Client: The target is a bacterial HAD family hydrolase.

Target sequence: MPTWGPHPDVPEPLARLAARHPLVILSNASDQHASRNAALLGAPLHAVYTAEQARAYKPRLGAFEYLYAQLGCRPEDTLHVSASPRYDLQSATDLGVRETVYLNRGYEPSAPHCHAYEVTTLAGVAELLGV

Starting minibinder sequence: SVRRRIVRFVKRQLRERPYITPAEFEAELRRFMRENGIAVSPANLDYGLKQFAARRLGKLKYIVLSLNALFPGEYEREDRIVRRNVLGEDDDDQ

Backbone model:
């Protein structure tokens, strides 16, 4: 299956976010697939963590805990952005990630109990951060 | 100005209630505006909510992003992976 480039709304605000904060990818994909997609983003990434590395798939908590352990941080040190309450944001909330953002791409309904913010573009995340 | 008054309120709320949730903050912001003669308009609300978010979120160290938000097709790929490997479902397309 060919790899599409990112959504058109991603590259510009992603660069703004990267200028202010280390960006970390958390993915259920293999290392190879996640690395290929990460390379298409054009912004510097602090780290890319995968289910292959963690030996756990989201929404299982081990996937998230692996990320925090590798970064040497706590869940509350992170902002978690995802298009999926089901696969990301519920687990992030359960772990005590204080700041969760649902980037609504239309895949799932809103789940307000597990996201503090909802946006429809990555620029919306940049706006929340004042960048 | 109205915006300066809103910012002062945001700063006070975060100082006094550092763990206030966004929903709780919105309720307090609406109350503040009503009690101080500030129109509870979409523009004033949006400004206050953005000032709150920027101050709270700007202190976080890492931004964690899921590929499902960044690339077309990654949600569907993830959905198949989870259905097969976490939920134990068979998928005729796989």
């Amino acid at each position: 299956m060919p790899t599409w480039g990112p959504h058109p709304d991603v590259p510009e605000p992603l660069a703004r976010l990267a200028a202010r904060h280390p960006l970390v990818i958390l993915s259920n994909a293999s290392d190879q697939h996640a690395s290929r997609n990460a390379a298409l983003l054009g912004a510097p990434l602090h780290a890319v963590y995968t289910a292959e590395q963690a030996r756990a798939y989201k929404p299982r908590l081990g996937a998230f805990e692996y990320l925090y352990a590798q970064l040497g941080c706590r869940p509350e040190d992170t902002l978690h952005v995802s298009a999926s309450p089901r696969y990301d944001l519920q687990s992030a909330t359960d772990l005590g990630v204080r700041e969760t953002v649902y980037l609504n791409r239309g895949y799932e309904p809103s789940a307000p109990h597990c996201h503090a913010y909802e946006v429809t573009t990555l620029a919306g995340v940049a706006e929340l951060l004042g960048v | 100005s109205v915006r300066r008054r809103i910012v002062r309120f945001v700063k006070r709320q975060l100082r006094e209630r550092p763990y206030i949730t966004p929903a709780e903050f919105e309720a307090e912001l609406r109350r503040f505006m009503r009690e101080n003669g500030i129109a509870v308009s979409p523009a004033n609300l949006d400004y206050g909510l953005k000032q709150f978010a920027a101050r709270r979120l700007g202190k976080l160290k890492y931004i964690v992003l899921s590929l499902n938000a960044l690339f077309p097709g990654e949600y569907e790929r993830e959905d198949r992976i989870v259905r097969r490997n976490v939920l134990g479902e068979d998928d005729d397309d796989q």

Consultant: Every structure and binding outcome here is a prediction, with no experimental measurement behind it.

Client: The first candidate is p.Leu60Met. In a binder loop, Leu60 touches the target's Asp77, Thr78, Leu79 and Glu99, and its backbone bonds to His21. What happens?

Consultant: Predicted affinity rises, so this becomes the parent. Met60 keeps those contacts except Asp77. Elsewhere, binder Leu70 reaches target Leu122, while hydrogen bonds to target Asn28 and Asp88 disappear. A flexible, unbranched chain may fit better, though the contacts give no clear explanation.

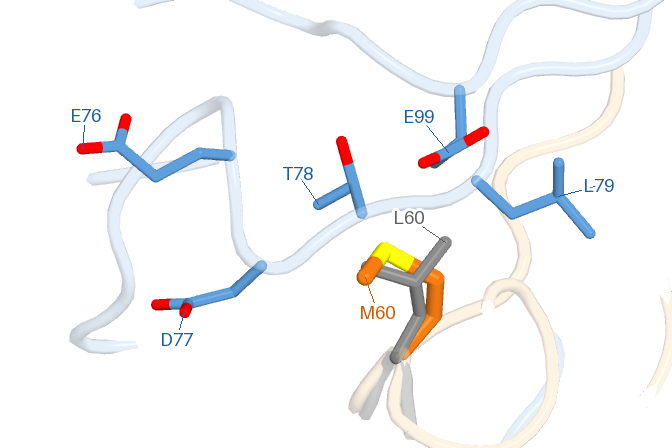
The p.Leu60Met edit, with the old side chain gray, the new one orange, and target Glu76, Asp77, Thr78, Leu79 and Glu99 blue. The close-ups each come from a single predicted structure, whose polar contacts are dashed; the text counts only contacts that most of the models share.

Client: What about p.Tyr19Arg? This loop tyrosine rests against target Arg98.

Consultant: Predicted affinity is about the same, and the parent stays. Arg19 still touches Arg98, now bringing like charges together. Surrounding water may soften the repulsion.

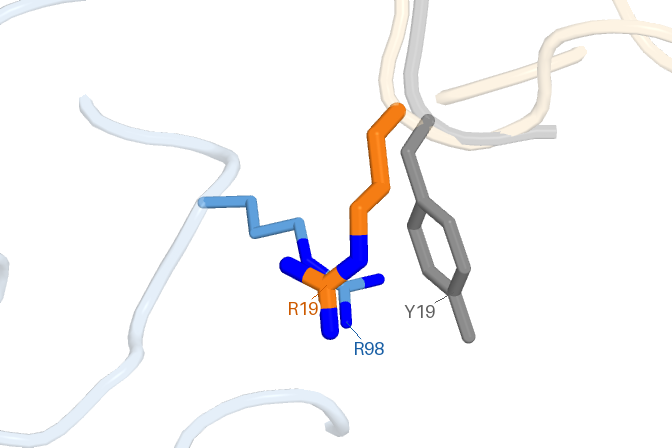
The p.Tyr19Arg edit beside target Arg98.

Client: In binder helix 3, Phe52 only grazes target Tyr117. How does p.Phe52Tyr fare?

Consultant: It underperforms in silico by a wide margin and is dropped. Tyr52 also just grazes Tyr117, and binder Leu70 loses target Leu122, which hardly explains so large a fall. Perhaps the added hydroxyl disturbs the binder's own packing.

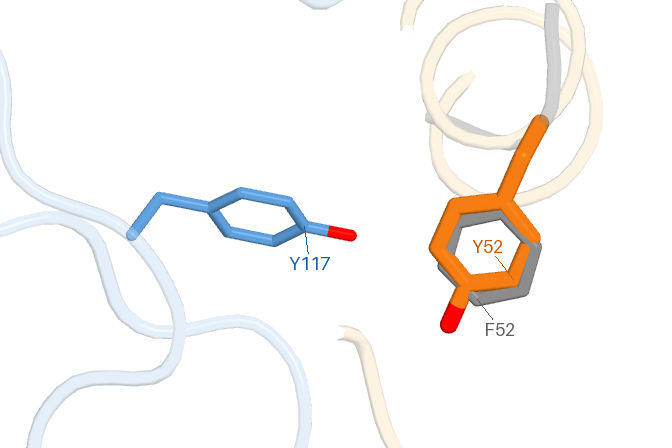
The p.Phe52Tyr edit near target Tyr117.

Client: Next is p.Tyr62Asn, in the binder's strand. Tyr62 contacts target Pro22, Val24, His46, Leu71 and Cys73, with backbone hydrogen bonds to Asp77 and Leu79.

Consultant: This is expected to be a weaker binder, so Tyr62 stays. Asn62 retains only the Leu71 contact and the Leu79 bond, and neighboring binder Lys61 loses its backbone bond to target Asp77. A small polar amide probably cannot fill the ring's space, loosening the strand pairing too.

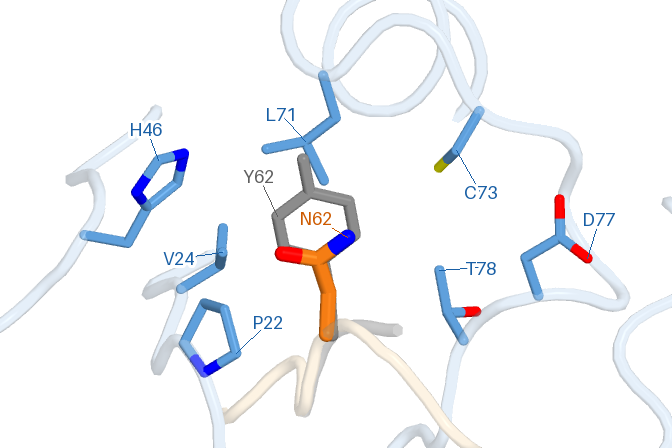
The p.Tyr62Asn edit among target Pro22, Val24, His46, Leu71, Cys73, Asp77 and Thr78.

Client: And p.Leu65Ala? Further along the strand, Leu65 lies against target Leu23, Ile25 and Val81, and pairs its backbone with Val24 and Leu26.

Consultant: Predicted affinity falls, and the edit is left behind. Ala65 preserves the backbone bonds but gives up the side-chain packing. Despite contacts gained elsewhere, the strand seems to need hydrophobic bulk here as well as hydrogen bonds.

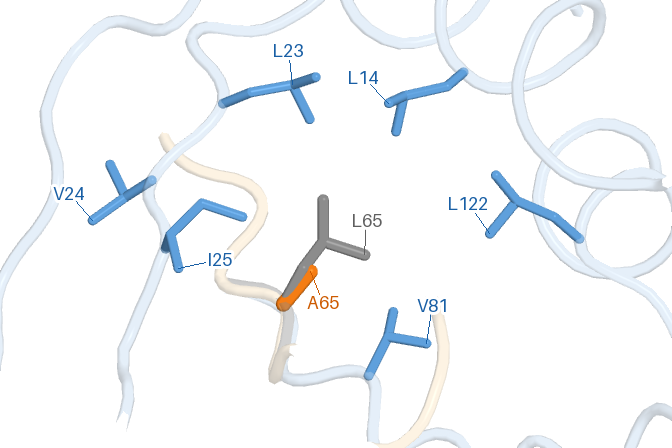
The p.Leu65Ala edit with target Leu14, Leu23, Val24, Ile25, Val81 and Leu122.

Client: Back at the tyrosine lying against target Arg98, what does p.Tyr19Lys do?

Consultant: It performs much like the parent in silico and is not adopted. Lys19 touches Arg98 despite their shared charge, and binder Asn68 picks up target Tyr107. With arginine and lysine both tolerated, the ring probably contributes little.

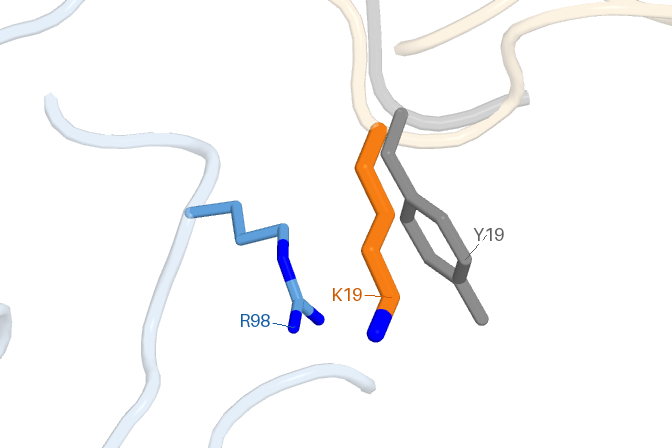
The p.Tyr19Lys edit beside target Arg98.

Client: In binder helix 4, Asp79 forms a salt bridge with target Arg86 and a hydrogen bond with Tyr87. What follows from p.Asp79Met?

Consultant: Predicted affinity is higher, making this the new parent. Met79 trades those polar links for packing against Tyr87. Binder Ser66 regains its bond to target Asp88, and contacts with target Ala83 and Ser84 return, although the one with Leu122 goes. Methionine suits aromatic surfaces, and covering this ring may be worth more than polar links that compete with water.

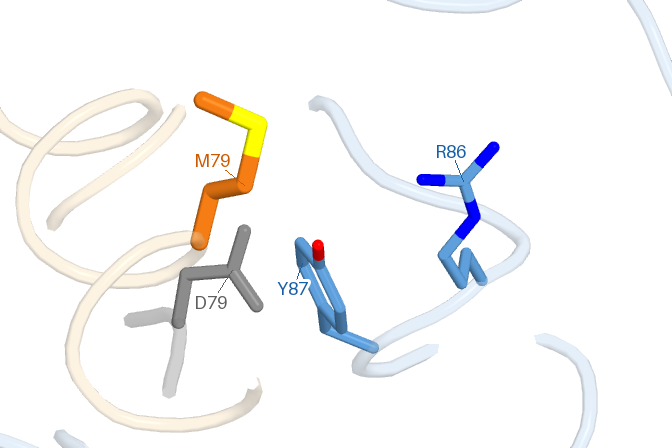
The p.Asp79Met edit with target Arg86 and Tyr87.

Client: Consider p.Asn68Ser. This loop asparagine hydrogen-bonds to target Ser82, Asp88 and the backbone of Ala83.

Consultant: Predicted affinity hardly moves, and Asn68 stays. Ser68 loses those bonds and only brushes the target, while binder Ser66 loses its links to target Lys58, Val81 and Ser82. Binder Val86 gains target Pro59, but the contacts do not explain why the losses cost so little.

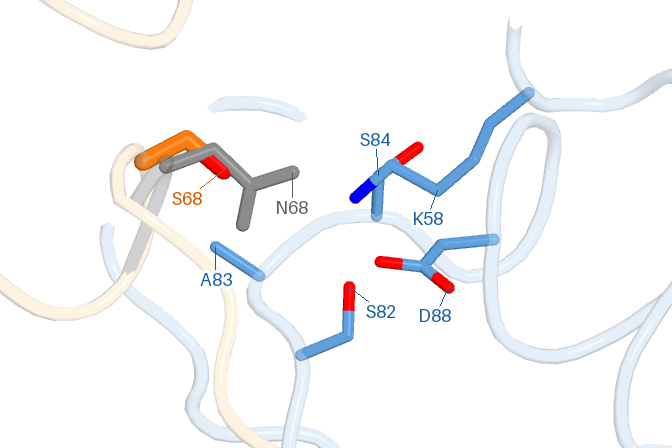
The p.Asn68Ser edit among target Lys58, Ser82, Ala83, Ser84 and Asp88.

Client: What of p.Ala54Gly? In helix 3, Ala54 makes a backbone hydrogen bond with target Leu128.

Consultant: That edit is expected to hurt and is discarded. The bond survives, so the contacts offer no reason. Glycine's flexibility tends to destabilize helices, which may be the cost here.

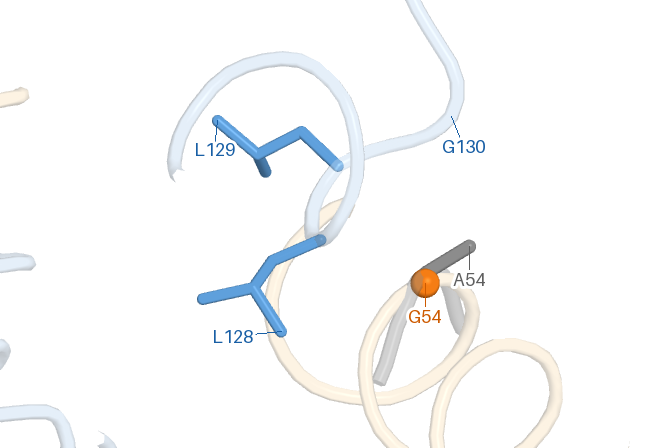
The p.Ala54Gly edit near target Leu128, Leu129 and Gly130.

Client: Then p.Ala69Gly, in a loop. Ala69 touches target Ser82, Ala83 and Leu103, and its backbone bonds to Arg105.

Consultant: There is little change in predicted affinity, so the parent stands. Gly69 keeps only the Arg105 bond, while binder Leu70 regains target Leu122. That gain may offset the lost packing, and loops generally accept glycine more easily than helices do.

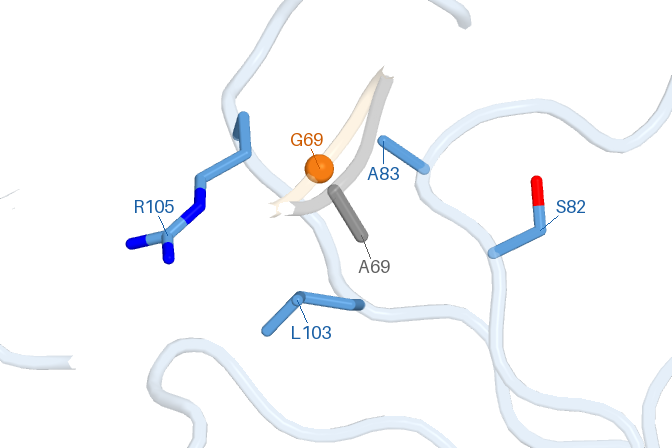
The p.Ala69Gly edit with target Ser82, Ala83, Leu103 and Arg105.

Client: In helix 3, Ala53 sits against target Tyr117 and Leu128. How does p.Ala53Ser compare?

Consultant: It outperforms the parent in silico and is carried forward. Ser53 keeps both contacts and adds a hydrogen bond to the backbone of Leu128. The likely benefit is a hydroxyl small enough to fit while satisfying a nearby polar backbone group.

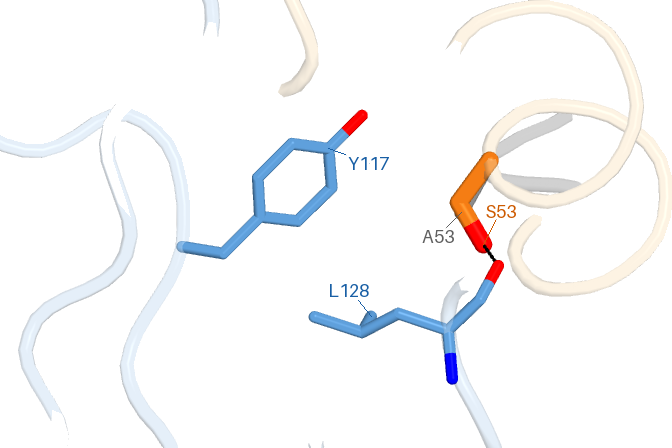
The p.Ala53Ser edit beside target Tyr117 and Leu128.

Client: How about p.Val64Ile? This strand valine contacts the target's Leu67, Thr78 and His80, with backbone bonds to Leu79 and Val81.

Consultant: Predicted affinity holds roughly level, and Val64 remains. Ile64 keeps everything and also reaches target Val24. Both are beta-branched residues suited to strands, and the extra carbon seems to fit without adding much.

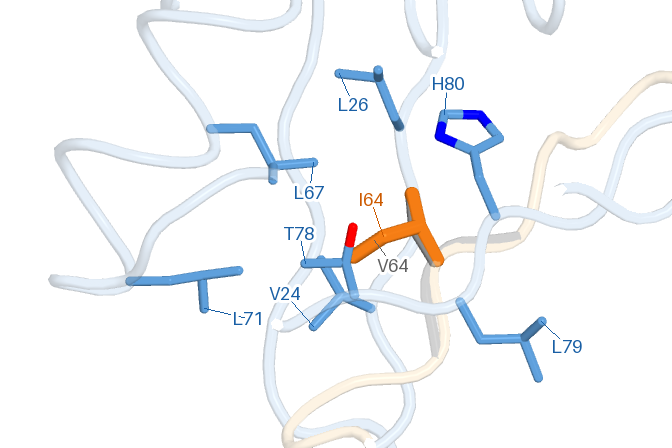
The p.Val64Ile edit among target Val24, Leu26, Leu67, Leu71, Thr78, Leu79 and His80.

Client: Loop residue Leu70 nestles against target Val10 and Leu41 and shares a backbone bond with His7. What does p.Leu70Tyr bring?

Consultant: Lower predicted affinity, so leucine stays. Tyr70 keeps His7 and Val10 but exchanges Leu41 for target Leu122. Elsewhere, contacts with target Pro6, Ser82 and Ser84 vanish as others form with Ile25 and Pro59. The larger, polar-tipped ring may fit this hydrophobic spot poorly and shift the loop.

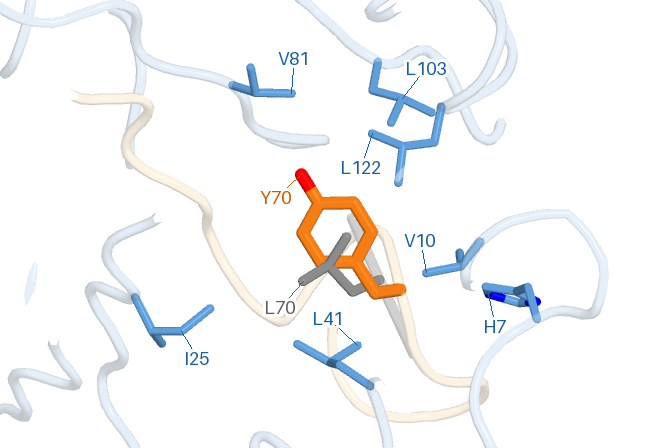
The p.Leu70Tyr edit with target His7, Val10, Ile25, Leu41, Val81, Leu103 and Leu122.

Client: And p.Glu78Asp, in helix 4? Glu78 forms a salt bridge with target Lys58, bonds to Asn28, touches Tyr87 and lies near the like-charged Asp88.

Consultant: It is expected to bind about as well as the parent, which is retained. The shorter Asp78 loses the salt bridge but still bonds to Asn28, touches Tyr87 and sits near Asp88. The bridge may therefore offer little net benefit.

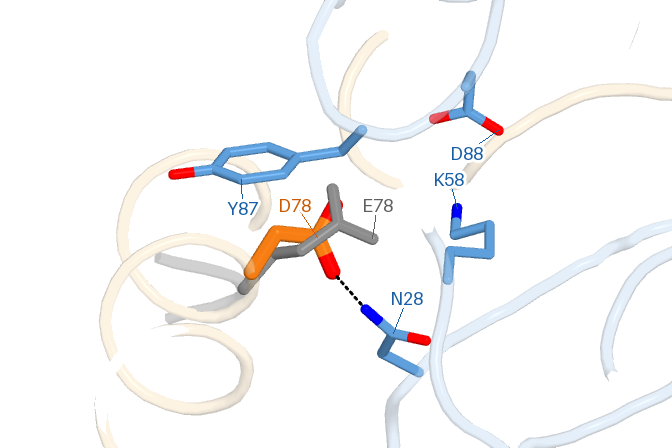
The p.Glu78Asp edit among target Asn28, Lys58, Tyr87 and Asp88.

Client: In the parent, Met60 contacts target Thr78, Leu79 and Glu99. What happens with p.Met60Val?

Consultant: Predicted affinity falls, and methionine is kept. Val60 touches the same residues, so the partners alone cannot explain it. Since methionine also comes out ahead of leucine, this site may prefer a long, unbranched chain that can adapt to the surface.

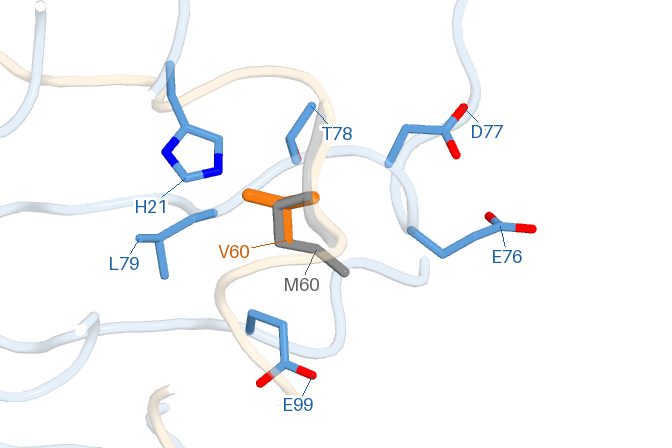
The p.Met60Val edit with target His21, Glu76, Asp77, Thr78, Leu79 and Glu99.

Client: Asn85, in helix 4, leans on target Tyr57. What is the effect of p.Asn85Lys?

Consultant: It is essentially neutral in silico and is not taken up. Lys85 leans on Tyr57 too, suggesting that this contact does not depend on the amide.

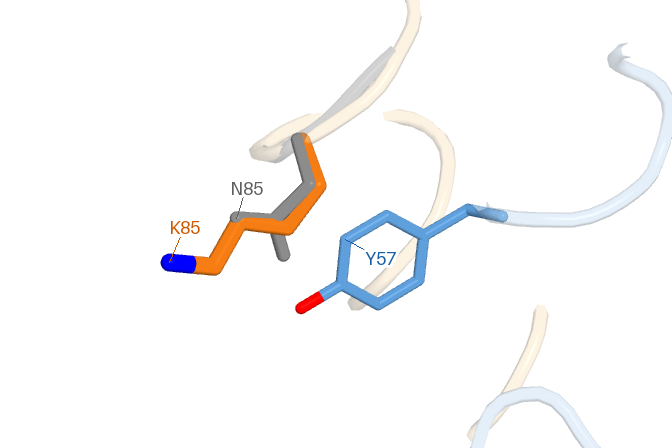
The p.Asn85Lys edit beside target Tyr57.

Client: What about p.Phe52Ile, at the helix 3 phenylalanine that skims target Tyr117?

Consultant: This candidate is expected to be a weaker binder, so Phe52 stays. Ile52 has no lasting contact with the target. Because tyrosine also fares poorly, phenylalanine's shape and nonpolar ring may support the binder's own fold, though that is only an inference.

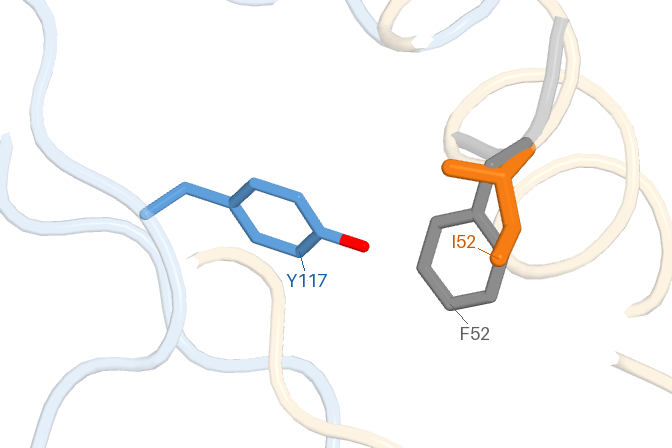
The p.Phe52Ile edit near target Tyr117.

Client: Which design comes out best overall?

Consultant: The one carrying p.Leu60Met, p.Asp79Met and p.Ala53Ser. Its predicted affinity is much higher than the starting design's, and its interface is modelled with confidence.

Final sequence: SVRRRIVRFVKRQLRERPYITPAEFEAELRRFMRENGIAVSPANLDYGLKQFSARRLGKMKYIVLSLNALFPGEYEREMRIVRRNVLGEDDDDQ

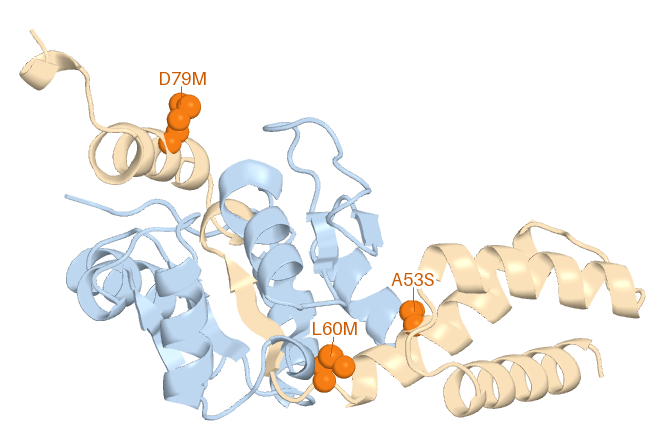
The whole final complex, with the target pale blue, the binder pale orange, and the side chains of binder Ser53, Met60 and Met79 as orange spheres.

Client: So what does this target want from a binder?

Consultant: The predictions favor a binder strand, Tyr62 through Ser66, that pairs with the target's backbone around Val24 on one side and Leu79 and Val81 on the other. It appears to need substantial side chains, with an aromatic ring at 62 and hydrophobic bulk at 65, while valine or isoleucine serves at 64. In the flanking loops, methionine is favored at 60 and leucine at 70.

In the binder's helices, the predictions favor serine at 53 to bond with the backbone of target Leu128, and methionine at 79 to cover target Tyr87. Binder Phe52 and Ala54 are worth keeping, possibly for the fold. Positions 19, 68, 69, 78 and 85 tolerate the edits tried, without predicted gain.

The predictions argue against shrinking 62 or 65, and against valine at 60, tyrosine at 70, glycine at 54, and tyrosine or isoleucine at 52.